# Tuning a minibinder against a Catellatospora DUF4240 protein

The starting design is a helical minibinder of 80 residues that lays its second and third helices against a mostly helical surface of its target, a DUF4240 domain-containing protein from Catellatospora.

Starting design: DRAEELVDRLVSLIKTLRDYVEKIKAARANGDDDEAQRARDVFFALFRDALVVLDALSEETGDDNDEFYDILEELARQAH

Target: MDVDGFWAVIGGARRRCSGDWTGVPAIVARTLSWLPAQEIADFAQLHDRFEHGAYREDLRAACFLINGGYDSDDLFLCFRNWLLVQGRAVYEAALADPDSLADVPAATAVTATGDDLADCEEFLNVAGRAWDRVTGTEEDGLWYELERRQYQVRRDRVPLPAGRPIKRTDRDRMLAVLPRLGALFYDRAIRRLGTDRTATSST

Predicted starting complex, target first:
Amino acid sequence: MDVDGFWAVIGGARRRCSGDWTGVPAIVARTLSWLPAQEIADFAQLHDRFEHGAYREDLRAACFLINGGYDSDDLFLCFRNWLLVQGRAVYEAALADPDSLADVPAATAVTATGDDLADCEEFLNVAGRAWDRVTGTEEDGLWYELERRQYQVRRDRVPLPAGRPIKRTDRDRMLAVLPRLGALFYDRAIRRLGTDRTATSST
Amino acid sequence: DRAEELVDRLVSLIKTLRDYVEKIKAARANGDDDEAQRARDVFFALFRDALVVLDALSEETGDDNDEFYDILEELARQAH
Repeated sequence: MDVDGFWAVIGGARRRCSGDWTGVPAIVARTLSWLPAQEIADFAQLHDRFEHGAYREDLRAACFLINGGYDSDDLFLCFRNWLLVQGRAVYEAALADPDSLADVPAATAVTATGDDLADCEEFLNVAGRAWDRVTGTEEDGLWYELERRQYQVRRDRVPLPAGRPIKRTDRDRMLAVLPRLGALFYDRAIRRLGTDRTATSST
Repeated sequence: DRAEELVDRLVSLIKTLRDYVEKIKAARANGDDDEAQRARDVFFALFRDALVVLDALSEETGDDNDEFYDILEELARQAH
């Protein structure tokens, strides 16, 4: 499976969900289960590559703004998977300029109340679920295949996001980098920073 | 018309995929595991191309094209 195939699997799932992105992980896992195990493993490597391609301080700042001041390593992982689920065009535009997420209805509709966040934990394991179904293996079967390929998962190798950190309390810098997202979300996000939940966001 | 070109390409791919399903079935019936695996490898290379073409068609038309996805799912099940 190549890059075009990777995005075609996600793109097809998005269209079959009729704009409800929350259904995309289940359909991607189902589509991958049609494929041979080697194609699923190729998808998993591409998934890790694109997930890591978004491991950047400017996108972490966008996550902070959209998600109402919540800012953790786990949320940022789930946010990057949410970004993949939005499809190739949104992903590439956000990598070119994270402020382009202000054009994305799935981002601007986030209330950051309760469980309403720009996050997609379910997408993390779509290839693993498909692998287990196709091979008849139990948990971690795909992990062993990637290890057999001598593939190093990029998330495990890089402890810090790329780029210069953006201090959350520096409004002028936040708005310089993310003017549209900042205009929409900064006051909401900074209001929550005064709680214990955002104590780690500045480091 | 780009949509017509994509439909023609997808229909041609589906016809070829059906031919390979018959090749896989014939090789399995003869107990020729090497020939079955070679035919299956070609099938899934073309199947990826069909997924890419179908995604491009769905983008061009605004339709979800569930009927084509159902055909592809059935063909993949037969090729497994």

Nothing here has been assayed: the structures and all effects on binding are a model's predictions.

Along binder helix 2, F44 and F47 cover the target's W34, L35 and P36, R48 pairs with target E39, and V52 and D55 follow the target helix running from D4 to R16. From the other side, binder Y69, E73, A76 and H80 gather around target W34. Each round mutates the current lead, which at first is the starting design.

## The binder loop and the target's first helix

Round 1. Binder D64, in the loop between helices 2 and 3, only grazes target R15 and R16. Does D64->Y damage the interface?

Prediction: Yes, binding likely suffers badly. The tyrosine lies against target R15 and S18 and hydrogen-bonds to S18. These added contacts do not explain the loss, though a bulky ring may suit the loop poorly.

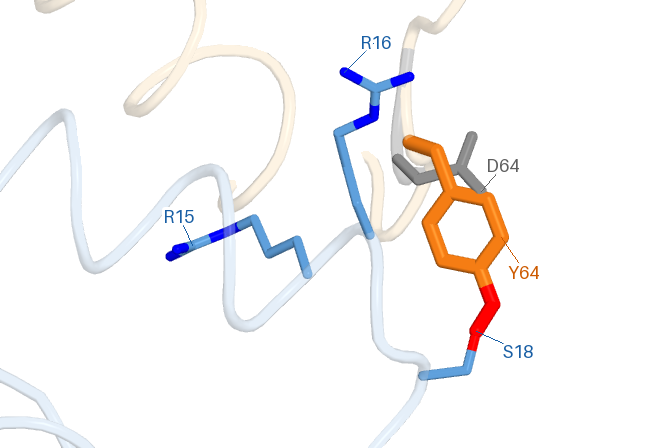
D64->Y beside target R15, R16 and S18, with the old side chain gray, the new one orange and target residues blue. Dashes in these pictures mark polar contacts in a single prediction; a bond that most other predictions lack is treated as absent in the text.

Round 2. Binder D55 rests on target A8 and G11, hydrogen-bonds to the G12 backbone and forms a salt bridge with R15. Binder Y69 leans on target R16 and W34. After D55->L + Y69->E, how well does the design bind?

Prediction: Probably far less well than before. The model cannot place the binder reliably. Losing the aspartate's polar bonds or the tyrosine's broad ring could each be responsible.

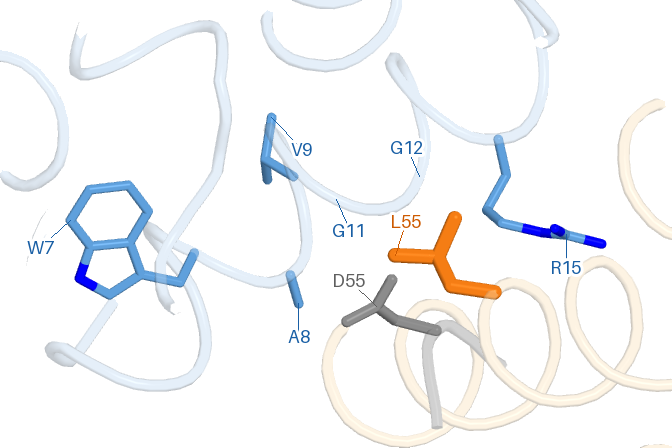
D55->L with target W7, A8, G11, G12 and R15.

Round 3. The same binder pair changes again, D55 from its place against target A8, G11, G12 and R15, and Y69 from beside R16 and W34. Does the D55->P + Y69->T variant lose affinity?

Prediction: Yes, a large loss of affinity is expected, and no dependable arrangement emerges. Proline may distort helix 2, and threonine is probably too short to stand in for tyrosine, but their effects cannot be separated.

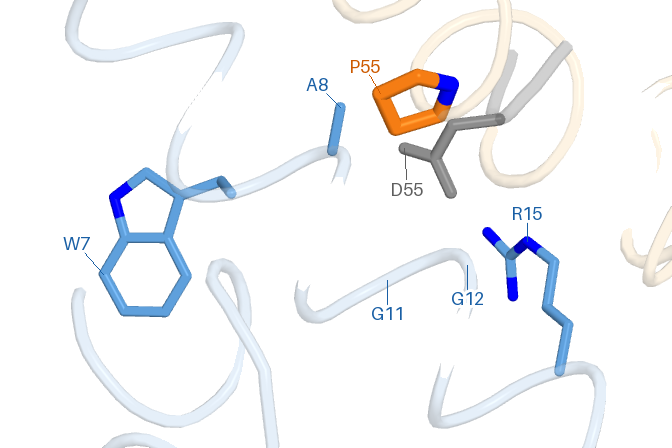
D55->P with target W7, A8, G11, G12 and R15.

Round 4. Binder D64 still just brushes target R15 and R16. Is complex formation favoured or disfavoured by D64->P?

Prediction: Favoured, and this variant becomes the current lead. Proline settles against target R16, while binder R48 loses touch with target M1. The ring restricts the backbone, so it may hold the loop in a shape suited to binding.

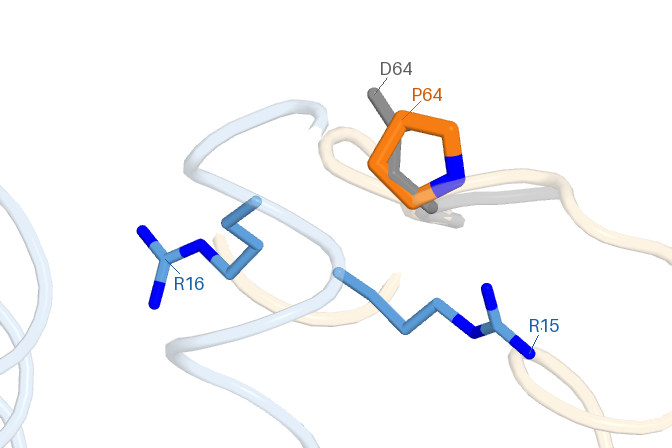
D64->P beside target R15 and R16.

## Around target W34 and the neighbouring loop

Round 5. In the current lead, binder E73 on helix 3 lies against target W34 and hydrogen-bonds to it. Does E73->N disrupt association?

Prediction: Yes, association is likely disrupted severely, leaving the binder's position uncertain. Asparagine can form hydrogen bonds, but it is shorter and uncharged, and may fail to reach the tryptophan.

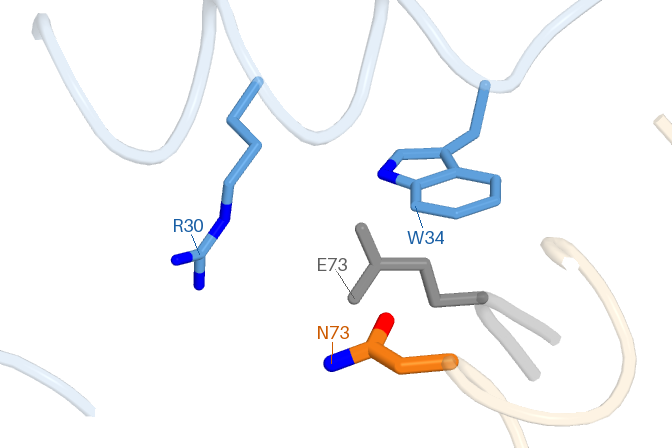
E73->N near target R30 and W34.

Round 6. Binder L51 on helix 2 lightly touches target A8 and V9, and binder P64 rests on target R16. Does L51->K + P64->F damage the interface?

Prediction: Yes, binding likely suffers greatly, with no trustworthy model of the complex. Lysine brings a charge toward nonpolar residues, while phenylalanine gives up proline's rigidity. Either could be the cause.

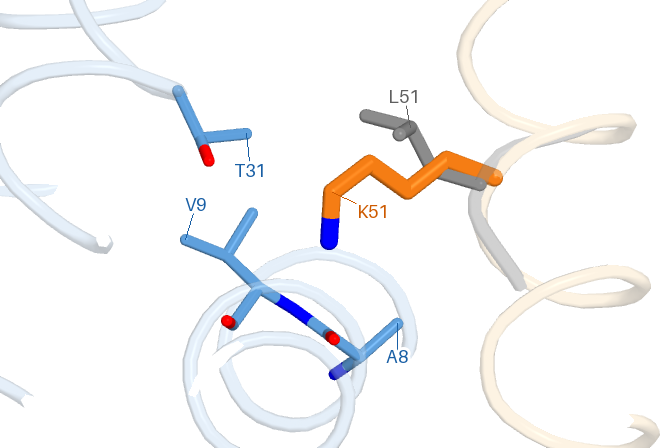
L51->K, overlaid on the earlier design's pose, with target A8, V9 and T31.

Round 7. Binder E73 offers target W34 both a packing surface and a hydrogen bond. After E73->L, how well does the design bind?

Prediction: Probably much less well, and the model finds no convincing fit. Leucine has carbon to lay against a ring but no side-chain acceptor. Taken with the asparagine result, this suggests that the site needs reach and a polar tip together.

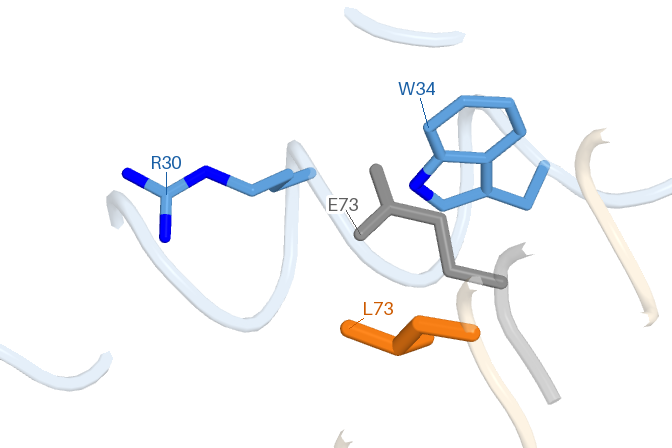
E73->L near target R30 and W34.

Round 8. Binder F44 on helix 2 covers the target loop residues L35 and P36. Does the F44->V variant lose affinity?

Prediction: Yes, computed affinity falls steeply, and the binder has no clear placement. Valine is also hydrophobic, but it probably cannot cover this patch as a flat ring does, and its branching is less comfortable in a helix.

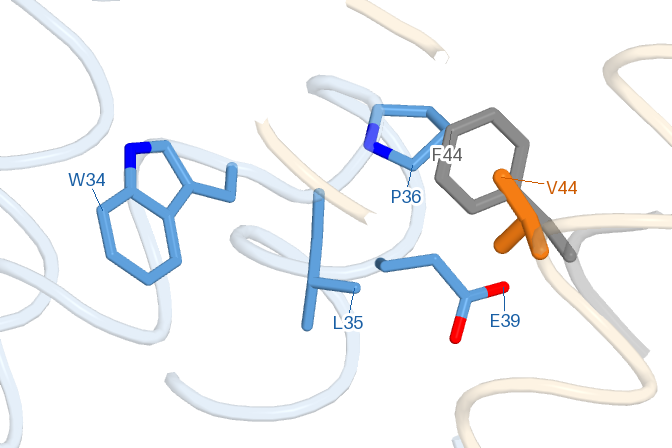
F44->V with target W34, L35, P36 and E39.

Round 9. Binder R40, a turn earlier on helix 2, makes only glancing contact with target P36. Is complex formation favoured or disfavoured by R40->E?

Prediction: Neither; formation is likely about the same, and the current lead keeps R40. The glutamate makes no lasting contact with the target. The position seems peripheral enough to tolerate a reversed charge.

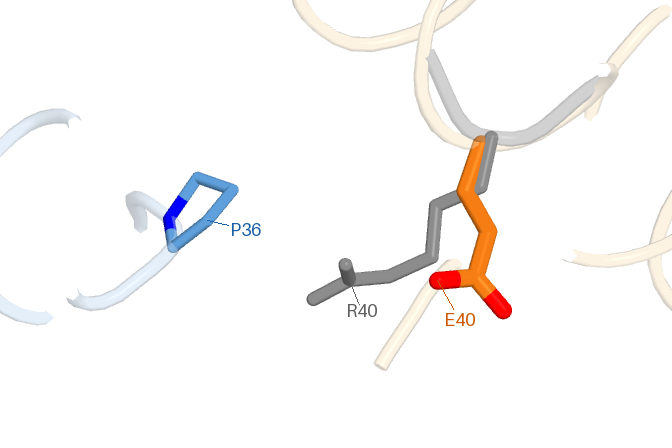
R40->E near target P36.

## The middle of helix 2 and the face of helix 3

Round 10. Binder V52 sits against target D4 and A8, while binder E59 skims target R15. Does V52->K + E59->K disrupt association?

Prediction: Yes, association is likely weakened. K52 forms a salt bridge with target D2 and touches D4 and G5, and K59 lies against target R15. Binder L51 also gains contact with target T31, and binder D55 a salt bridge with R15. Placing lysine beside arginine, or losing valine's fit on A8, may outweigh these gains.

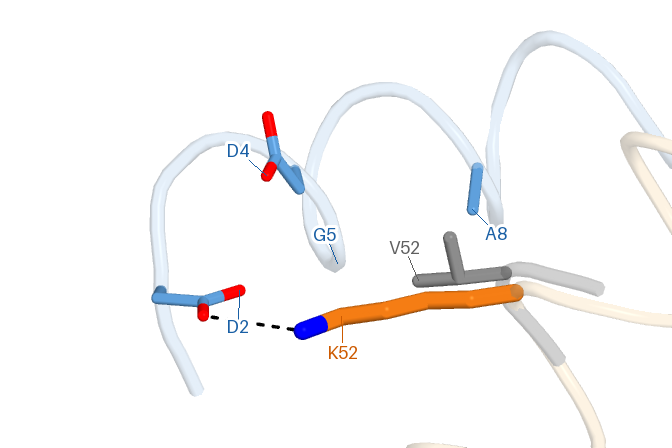
V52->K with target D2, D4, G5 and A8.

Round 11. In the current lead, binder D55 contacts target A8 and G11 and hydrogen-bonds to the G12 backbone. Does D55->V damage the interface?

Prediction: Yes, binding likely suffers heavily. Valine keeps the contacts with A8 and G11 but cannot make the hydrogen bond. Binder R48 regains target M1, while binder F47 and H80 lose their packing against target W34. The aspartate may therefore help align the whole binder.

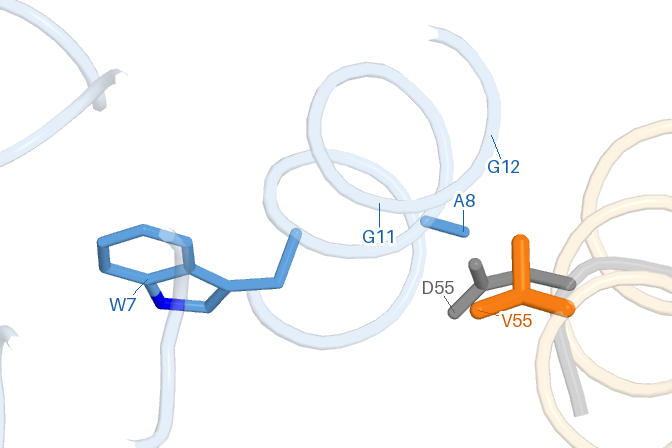
D55->V with target W7, A8, G11 and G12.

Round 12. Binder L51 grazes target A8 and V9, and binder E73 holds target W34 through packing and a hydrogen bond. After L51->E + E73->D, how well does the design bind?

Prediction: Probably far less well than before, with no reliable binding geometry. Aspartate keeps the charge at 73 but shortens its reach, and glutamate at 51 faces nonpolar neighbours. Either or both may be at fault.

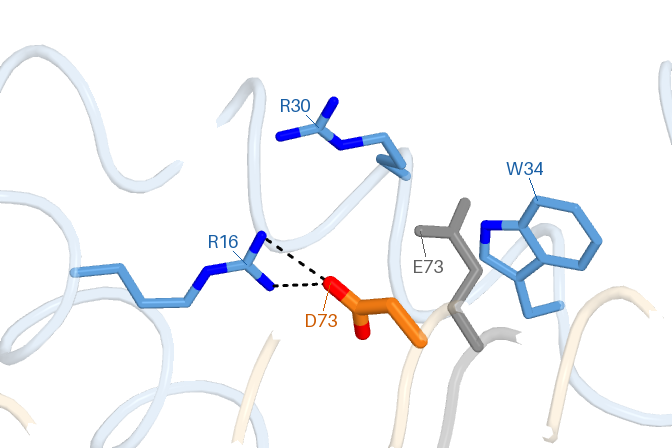
E73->D with target R16, R30 and W34.

Round 13. Binder L54 on helix 2 has no persistent target contact, and binder A76 on helix 3 touches target W34. Does the L54->A + A76->S variant lose affinity?

Prediction: No, it gains modelled affinity and becomes the current lead. S76 stays against W34 and adds a hydrogen bond to its backbone, while A54 remains clear of the target. Binder L51 now meets target T31, and binder H80 stops packing against W34. The small hydroxyl is a plausible source of the gain, but A54 could also help by letting the helices settle differently.

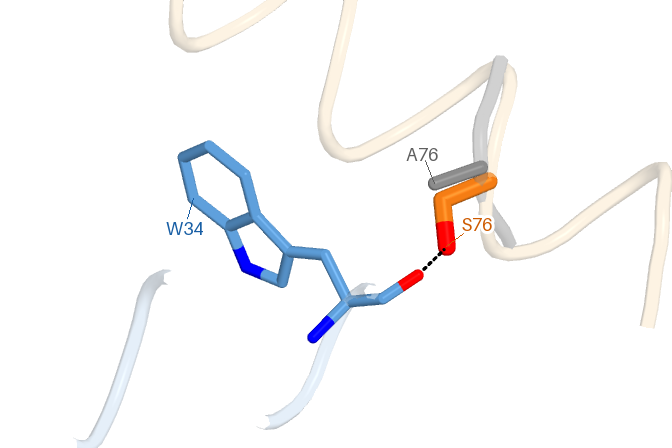
A76->S beside target W34.

Round 14. Binder L51 rests on target T31 in the current lead. Is complex formation favoured or disfavoured by L51->M?

Prediction: Strongly disfavoured. Methionine reaches target W34 instead, and binder H80 packs against W34 and hydrogen-bonds to the target's L35 backbone. Meanwhile binder V52 loses target D4 and A8, and binder D55 loses A8. The longer side chain may shift helix 2 away from the target's first helix.

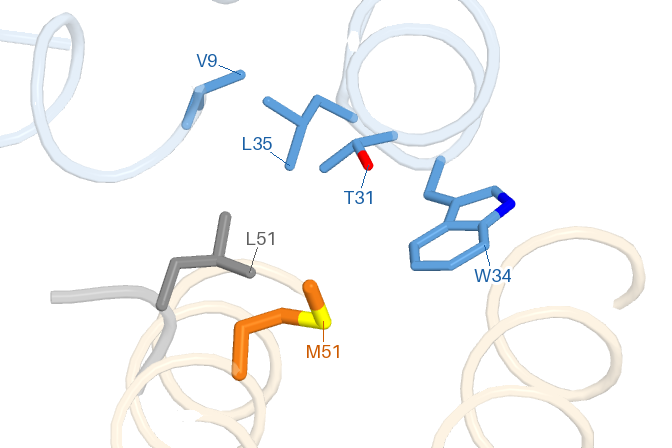
L51->M with target V9, T31, W34 and L35.

## The loop and helix 3 beside target R16 and R30

Round 15. Binder P64 lies against target R16. Does P64->Q disrupt association?

Prediction: Yes, association is likely weakened. Glutamine keeps the R16 contact and adds a hydrogen bond to target S18, so contacts alone do not account for the result. As with tyrosine here, the loop's shape may matter more than a bond to S18.

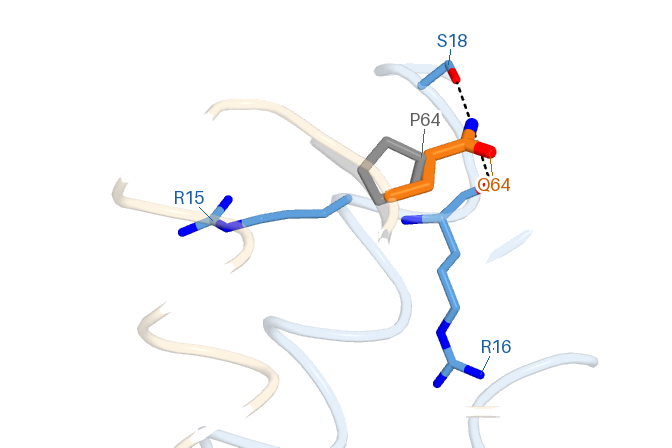
P64->Q beside target R15, R16 and S18.

Round 16. Binder P64 touches target R16, and binder E73 now has a salt bridge with target R30 as well as its packing and hydrogen bond with W34. Does P64->S + E73->Y damage the interface?

Prediction: Yes, binding likely suffers severely, and the model settles on no credible complex. Serine may loosen the loop, while tyrosine is bulky and cannot form the salt bridge. Their shares of the loss are unknown.

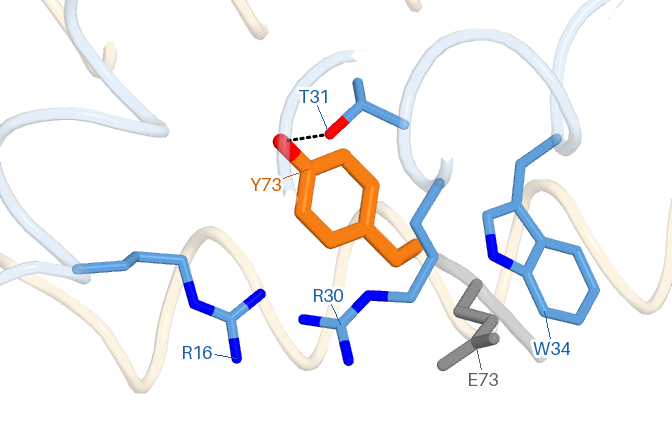
E73->Y with target R16, R30, T31 and W34.

Round 17. Binder G62 in the loop makes no consistent target contact, whereas binder E73 engages target R30 and W34. After G62->Q + E73->Y, how well does the design bind?

Prediction: Probably much less well, again without a dependable placement. Losing E73 is the likelier cause, given the other mutations there, although replacing a flexible loop glycine could contribute.

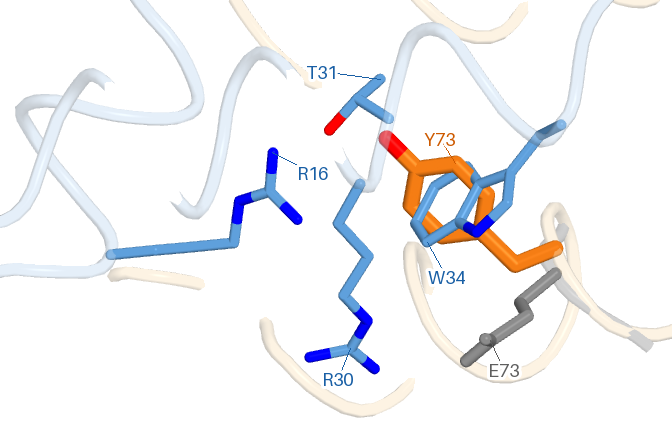
E73->Y, overlaid on the earlier design's pose, with target R16, R30, T31 and W34.

## The whole interface

The best design overall carries L54->A + D64->P + A76->S, from rounds 4 and 13. It is predicted to bind far better than the starting design, and its interface is modelled with confidence.

Final design: DRAEELVDRLVSLIKTLRDYVEKIKAARANGDDDEAQRARDVFFALFRDALVVADALSEETGDPNDEFYDILEELSRQAH

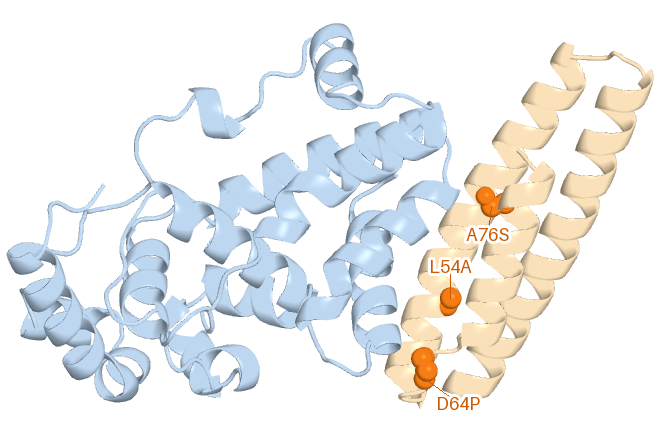
The final complex, with the target pale blue, the binder pale orange and the side chains changed by L54->A + D64->P + A76->S as orange spheres.

The predictions favour a binder that surrounds target W34. Binder F47 and Y69 supply aromatic packing, S76 and H80 hydrogen-bond to its backbone, and E73 bonds to it while pairing with target R30. Glutamate's combination of length and charge appears important, since every variant lacking it fares far worse. Nearby, binder position 44 prefers phenylalanine to the smaller valine over target P36, and binder R48 pairs with target E39. F47, R48 and H80 are never mutated, and Y69 never alone, so their roles are inferred mainly from the structure.

Along the target's first helix, the predictions favour aspartate at binder position 55 for its bond to the target G12 backbone, and proline at 64 against target R16. Binder V52 meets target D4 and A8, while binder S58 and E59 engage target R15. Leucine is preferred at binder position 51, beside target T31. Serine at 76 and alanine at 54 are supported as a pair, and position 40 tolerates either charge.

The predictions argue against replacing binder D55 or E73, shrinking F44, lengthening L51 or giving up P64. Charges at 51, and lysines at 52 and 59, also look unfavourable, though they appear only in combinations. An extra hydrogen bond or salt bridge at the edge of the site is not enough to improve predicted binding, which seems to depend more on keeping the binder seated on both W34 and the target's first helix.